Researcher: The surface our binder is to cover spans strands, a loop and a helix face on the putative RNA binding protein YcfA, a member of the HicA-like mRNA interferase family from Hyphomicrobiales.

The target sequence is: MSPKRSPMTPREVVKHLRSDGWEIKRKGPGDHVQYVHPSKPGKVTVDMGVTEFPIKTLRSIFIQAGWDW

The starting minibinder, 78 residues long, is: SVVDKIADKLMNNPPKKGESPKAYARKVKRIVKKESGLEPDDHTAYWIYDNLKDLSEEQKEVIKKQIKAQLRLVVEDQ

Predicted structure:
């Protein structure tokens, strides 16, 4: 991930998740999508219904994915 | 710590069979607000639901650590 933190879209987040090997486990509720990784514990939740993630939400996603912030 | 206390409560009160994500998210928000005075967003509450739904005994400690990390974002200034 880039060292600079700027807002990201759900599409950009999903692109990085897929590149890191995350796969969709389940869709819902609403526009939320759950991702799992074959060799990493836990799950990542992405709200596909937003235009851009606020920085706080993006930080939460990075922690869930195990990415450096 | 407040984070440890919240995590323990969540781990001891996982989603019930058939409980909707929205219903459990309301419980998460209530527990976090009661213990910390702060309210997590829907994203965090739904994430907690998904990690606790059908959680295996083998994953409990790893998932508890992940939940604590998310709670620190809610409770502690970053």
């Amino acid at each position: 991930m880039s060292p600079k933190r700027s807002p990201m879209t759900p599409r950009e987040v999903v692109k990085h998740l897929r590149s890191d090997g995350w796969e969709i486990k389940r869709k819902g509720p609403g526009d939320h999508v759950q991702y799992v990784h074959p060799s990493k514990p836990g799950k990542v939740t992405v709200d596909m219904g937003v235009t851009e993630f606020p920085i706080k939400t993006l930080r939460s996603i990075f922690i869930q994915a195990g990415w450096d912030w | 710590s407040v984070v440890d206390k919240i995590a323990d409560k969540l781990m001891n009160n996982p989603p019930k069979k058939g409980e909707s994500p929205k219903a459990y998210a309301r419980k998460v928000k209530r527990i976090v607000k009661k213990e910390s005075g702060l309210e997590p967003d829907d994203h965090t509450a739904y994430w907690i639901y998904d990690n606790l739904k059908d959680l295996s005994e083998e994953q409990k400690e790893v998932i508890k650590k992940q939940i604590k990390a998310q709670l620190r974002l809610v409770v502690e200034d970053q």

Modeller: Every structure and binding outcome here is predicted, and none is measured. Each round makes one swap in the best design so far, and the swap carries forward only if the result ranks better.

Researcher: What does A69K do, in the binder's helix 4?

Modeller: A69 has no contacts to go on, because the starting design has no reliable placement on the target. With lysine, predicted binding is far stronger, and the swap is kept. K69 rests against target I63, probably using the long hydrocarbon stem that alanine lacks.

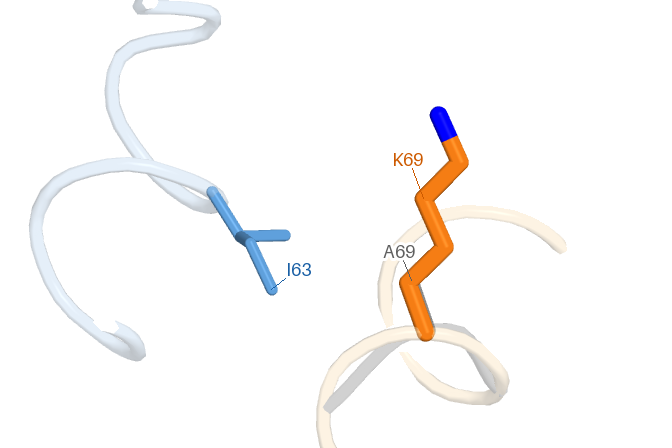
A69K beside target I63, with the old side chain gray, the new one orange and target residues blue. Throughout, dashed lines are the polar contacts of just the one model drawn; the description keeps to bonds found in a majority of the models.

Researcher: And L73A, a turn further along?

Modeller: L73 lies against R59, S60 and I63 on the target helix. Alanine ranks far worse. The binder no longer docks convincingly, which suggests that this patch needs leucine's nonpolar bulk.

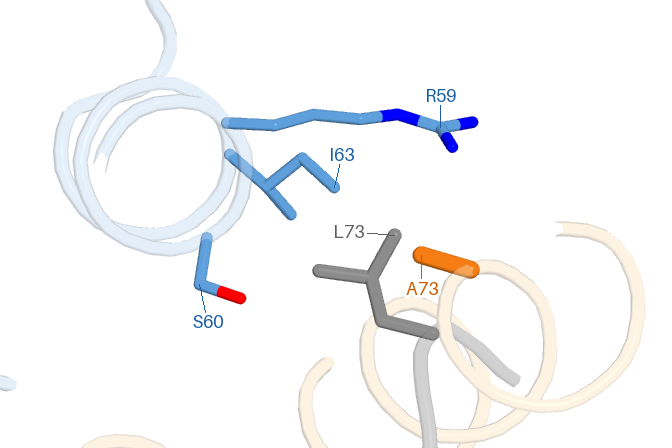
L73A with target R59, S60 and I63.

Researcher: What about D42T, in binder helix 3?

Modeller: D42 only grazes target H32. Predicted binding is much weaker, and the binder's placement becomes uncertain. So slight a contact does not explain the loss.

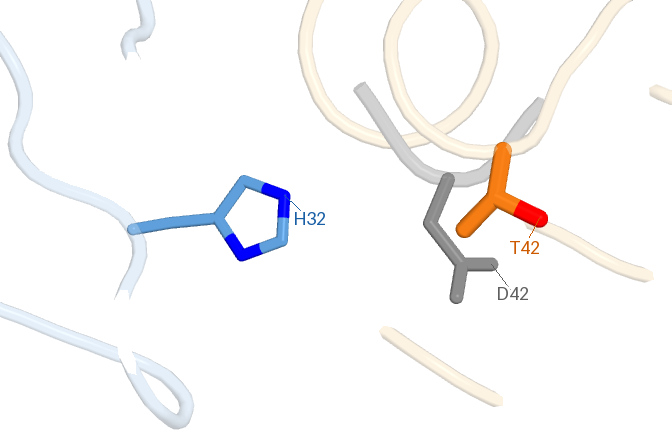
D42T near target H32.

Researcher: How does Q66H fare in helix 4?

Modeller: Q66 brushes P41 and G42 in the target loop. The swap ranks far worse. Histidine keeps just a faint contact with P41. Its rigid ring may fit less well than flexible glutamine, though the contacts say little.

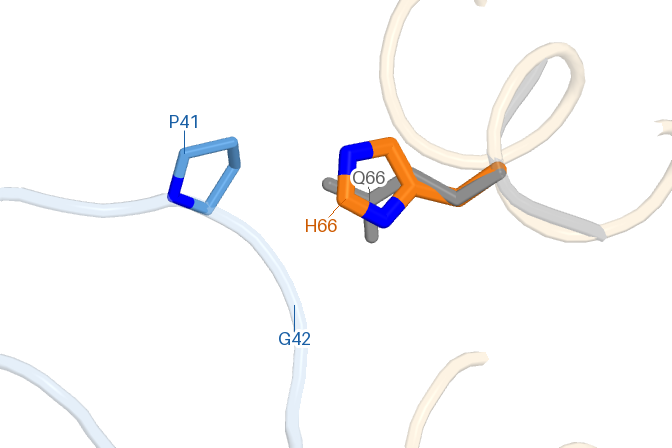
Q66H with target P41 and G42.

Researcher: What if binder position 73 takes a charge, with L73E?

Modeller: This again replaces the leucine that covers target R59, S60 and I63. Predicted binding is greatly reduced, and no dependable pose remains. Glutamate could in principle pair with R59, but nonpolar packing appears to matter more here.

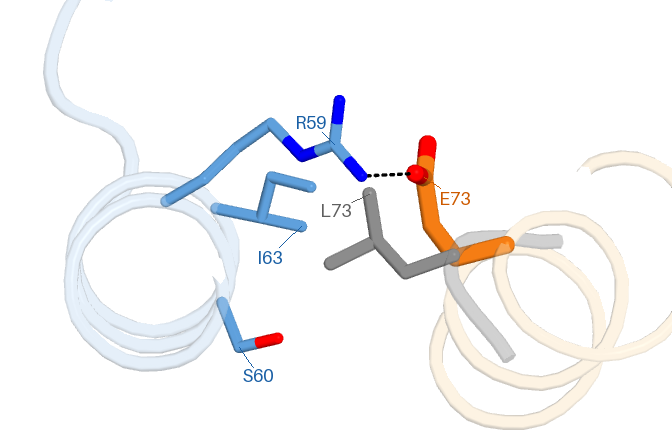
L73E with target R59, S60 and I63.

Researcher: What happens with Y46Q, in helix 3?

Modeller: Y46 sits against target P29 and H32. Glutamine ranks far worse, leaving the binder without a settled position. Proline and histidine rings both pack well on an aromatic face, which an amide probably cannot replace.

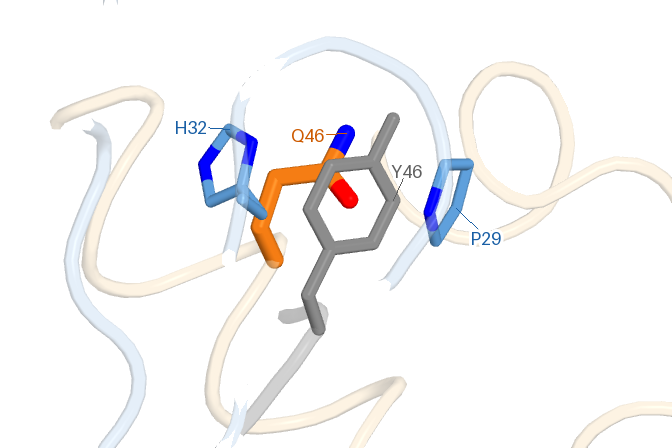
Y46Q beside target P29 and H32.

Researcher: And Y46L?

Modeller: The same tyrosine goes from its place on target P29 and H32, and predicted binding is far weaker. Leucine holds H32 but not P29, while binder W47 and N51 lose their packing on target K43. Both swaps point to a need for tyrosine's shape and reach, beyond simple hydrophobicity.

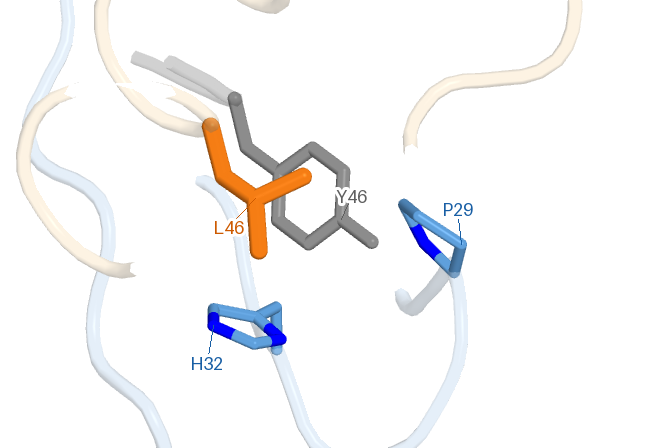
Y46L beside target P29 and H32.

Researcher: What does D50N do, on the same helix?

Modeller: D50 forms a salt bridge with target R26 and leans on target Q34. The neutral amide ranks far worse. N50 still packs against Q34, hydrogen bonds to it and makes a backbone hydrogen bond with target K43. However, the salt bridge is gone, as is the packing of binder W47 and N51 on K43. The new bonds apparently cannot replace a negative charge beside this basic strand.

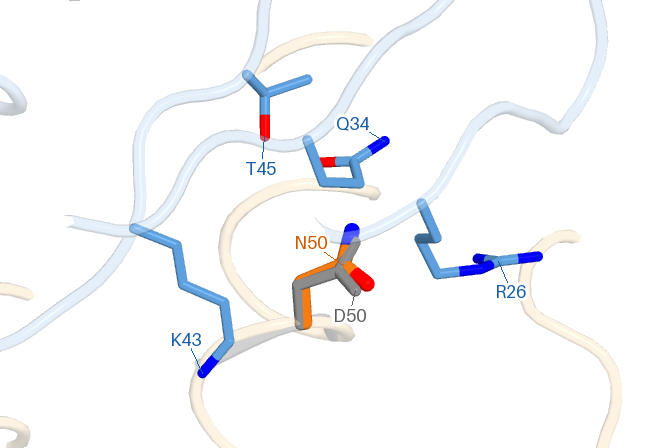
D50N among target R26, Q34, K43 and T45.

Researcher: How about T44I, also in helix 3?

Modeller: T44 makes only glancing contact with target S60. Predicted binding is improved, so I44 joins K69 in the best design so far. Isoleucine touches S60 just as lightly, but binder L73 gains a backbone hydrogen bond with target K56. The benefit may be indirect, through how the binder's helices settle.

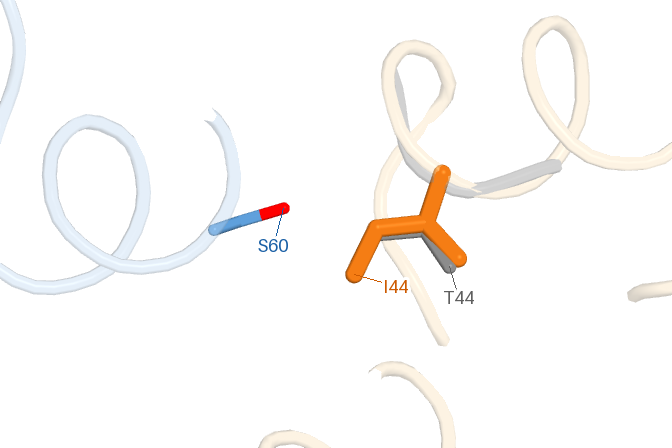
T44I near target S60.

Researcher: What comes of W47F?

Modeller: W47, in helix 3, spreads over target K43, V44, T45 and Q64 and hydrogen bonds to the K43 backbone. Phenylalanine ranks worse. It stays against K43 and Q64 and makes a backbone hydrogen bond with T45, but the bond to K43 disappears, along with one from binder H43 to Q64. Tryptophan's larger ring and its NH donor probably both help.

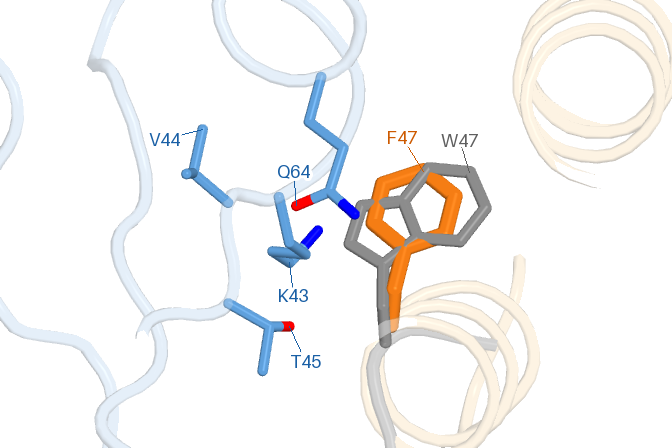
W47F with target K43, V44, T45 and Q64.

Researcher: And I63Y, at the binder's own position 63?

Modeller: That helix 4 isoleucine just skims target G42. Predicted binding is reduced. Tyrosine packs against target P41 and G42 and hydrogen bonds to target K43, but binder N51 loses its bond to the K43 backbone, and binder L73 its bond with target K56. The larger ring may gain local contacts by displacing the rest of the interface.

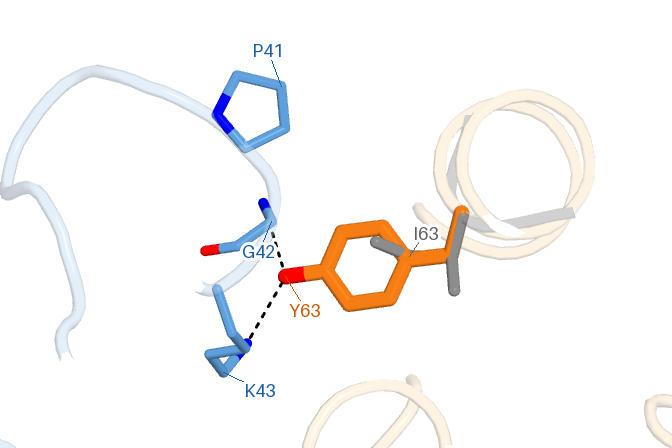
Binder I63Y with target P41, G42 and K43.

Researcher: What about H43N, in helix 3?

Modeller: Binder H43 rests on target T45 and hydrogen bonds to its backbone and to target Q64. Asparagine ranks worse. It preserves the T45 contacts but not the bond to Q64, and binder Q70 also loses its bond and packing there. The smaller side chain may leave the area around Q64 less well filled.

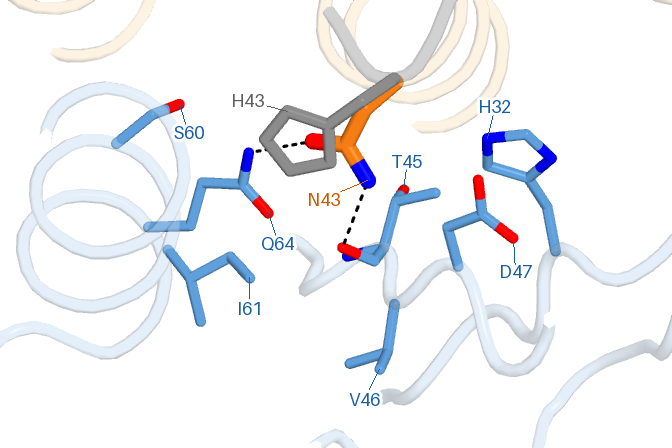
H43N with nearby target residues including T45, I61 and Q64.

Researcher: How does Q59I turn out?

Modeller: Binder Q59, in helix 4, scarcely reaches target P41. Predicted binding is much weaker, and isoleucine finds no lasting contact. Binder D50 gains a hydrogen bond to target T45 but loses its salt bridge with target R26. Binder W47 also comes off target K43, and binder L73 loses its bond with target K56. The damage seems to arise from a shifted pose.

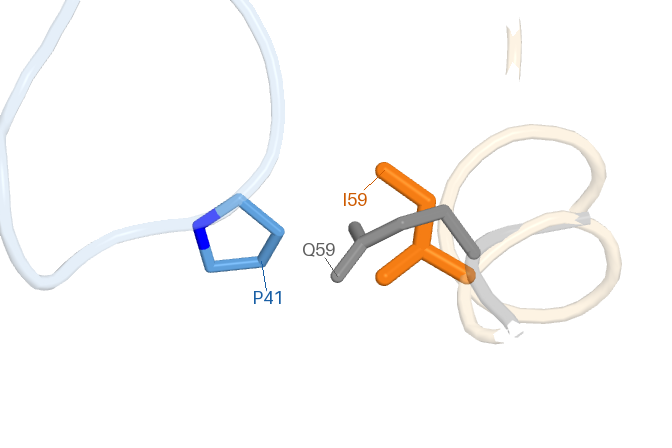
Q59I near target P41.

Researcher: What does L73T give?

Modeller: Here L73 covers target R59, S60 and I63 and has its backbone bond with target K56. The swap ranks worse. Threonine only grazes R59, S60 and I63, and binder Q70 loses its hydrogen bond to target Q64. Like alanine and glutamate, threonine probably offers too little nonpolar surface.

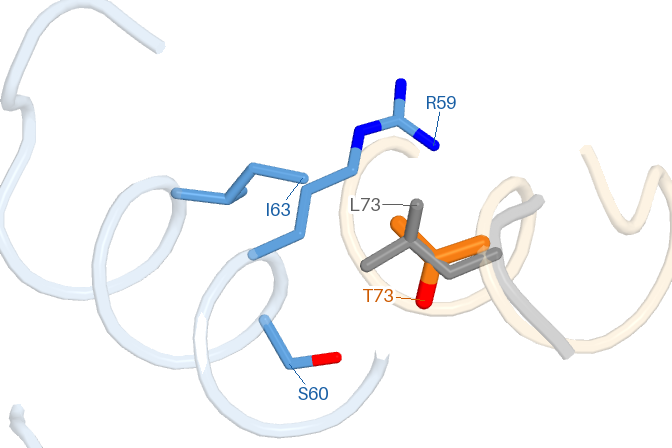
L73T with target R59, S60 and I63.

Researcher: And K69P?

Modeller: K69 lies along target I63. With proline, predicted binding is greatly reduced, and that contact becomes marginal. Binder H43, W47 and D50 gain contacts with target I61, Q64 and Q34 respectively, but W47 loses its packing on target K43 and D50 its salt bridge with target R26. Proline lacks a backbone NH and likely distorts helix 4.

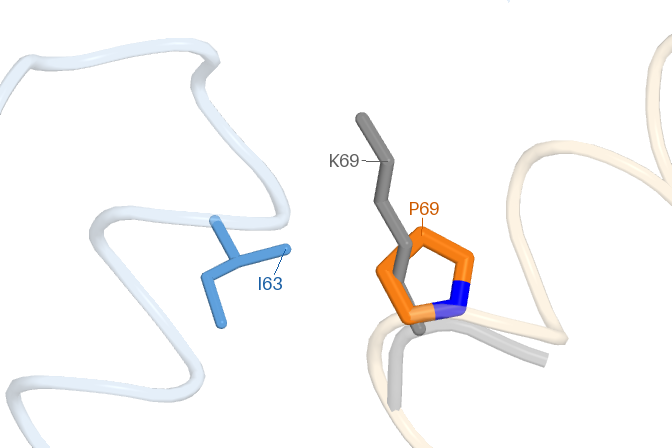
K69P beside target I63.

Researcher: What happens with V74T, near the end of helix 4?

Modeller: V74 lightly touches target K56. Threonine ranks far worse, with no trustworthy docking. The two side chains are similar in shape, and the contacts leave this result unexplained.

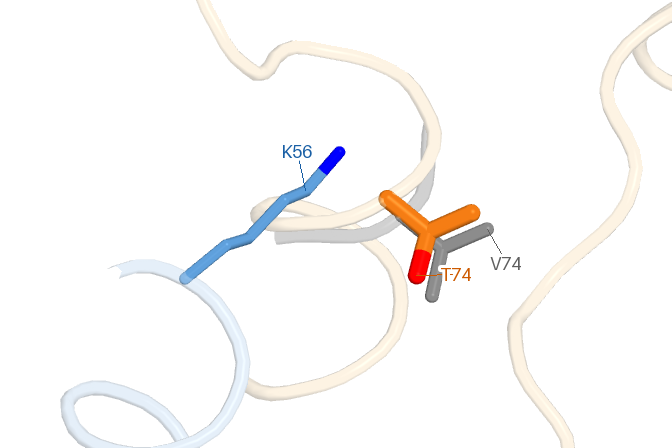
V74T near target K56.

Researcher: And V74R?

Modeller: It replaces the same valine at the edge of target K56. Predicted binding is stronger, and the swap stays. R74 hydrogen bonds to target S60, although binder H43 and Q70 lose their bonds to target Q64, and binder L73 its bond with K56. Arginine reaches further than valine or threonine and suits a helix better, either of which may explain the gain.

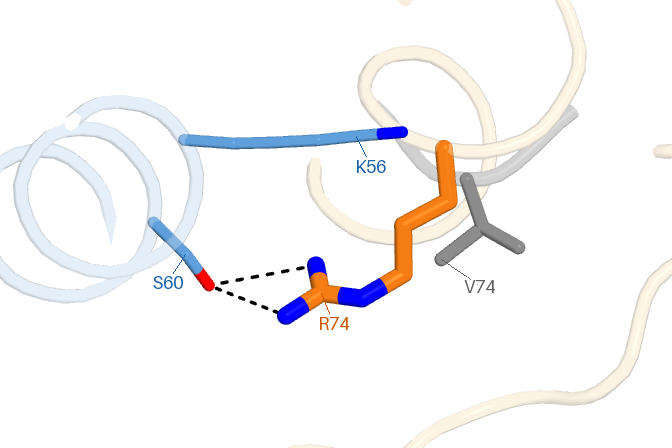
V74R with target K56 and S60.

Researcher: Which design is best overall?

Modeller: The one carrying T44I+A69K+V74R. It ranks far better than the start, and its interface is predicted with confidence.

Its sequence is: SVVDKIADKLMNNPPKKGESPKAYARKVKRIVKKESGLEPDDHIAYWIYDNLKDLSEEQKEVIKKQIKKQLRLRVEDQ

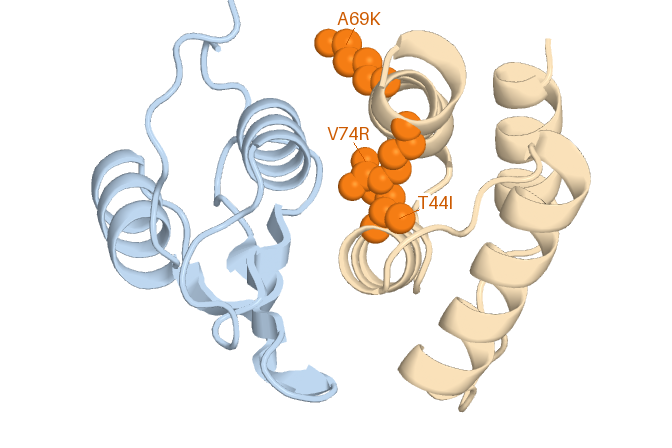
The whole final complex, with the target pale blue, the binder pale orange and the side chains from T44I+A69K+V74R as orange spheres.

Researcher: So what does this target want from a binder?

Modeller: Along the target's strands and loop, the predictions favor large aromatics and an acid on binder helix 3. Y46 covers target P29 and H32, while W47 spans target K43, V44, T45 and Q64. D50 supplies the negative charge for target K25 and R26. Hydrogen bond donors meet the target's backbone, with binder H43 bonding to T45, and binder W47 and N51 to K43. Around these, binder P21 and K22 rest on target P29, and binder V62 on target P41.

On the target helix, they favor side chains with reach from binder helix 4: K69 against target I63, nonpolar L73 over target R59 and S60, and polar Q70 and R74 hydrogen bonding to S60. Isoleucine is also preferred to threonine at binder position 44, despite little direct contact.

The predictions argue against shrinking binder H43, Y46 or W47, neutralizing D50, making position 73 small or acidic, and putting proline at 69. Lightly touching positions deserve care too, since D42T, Q59I, Q66H and V74T all rank far worse. And as D50N and I63Y suggest, a new contact can cost more than it brings when it unsettles existing ones.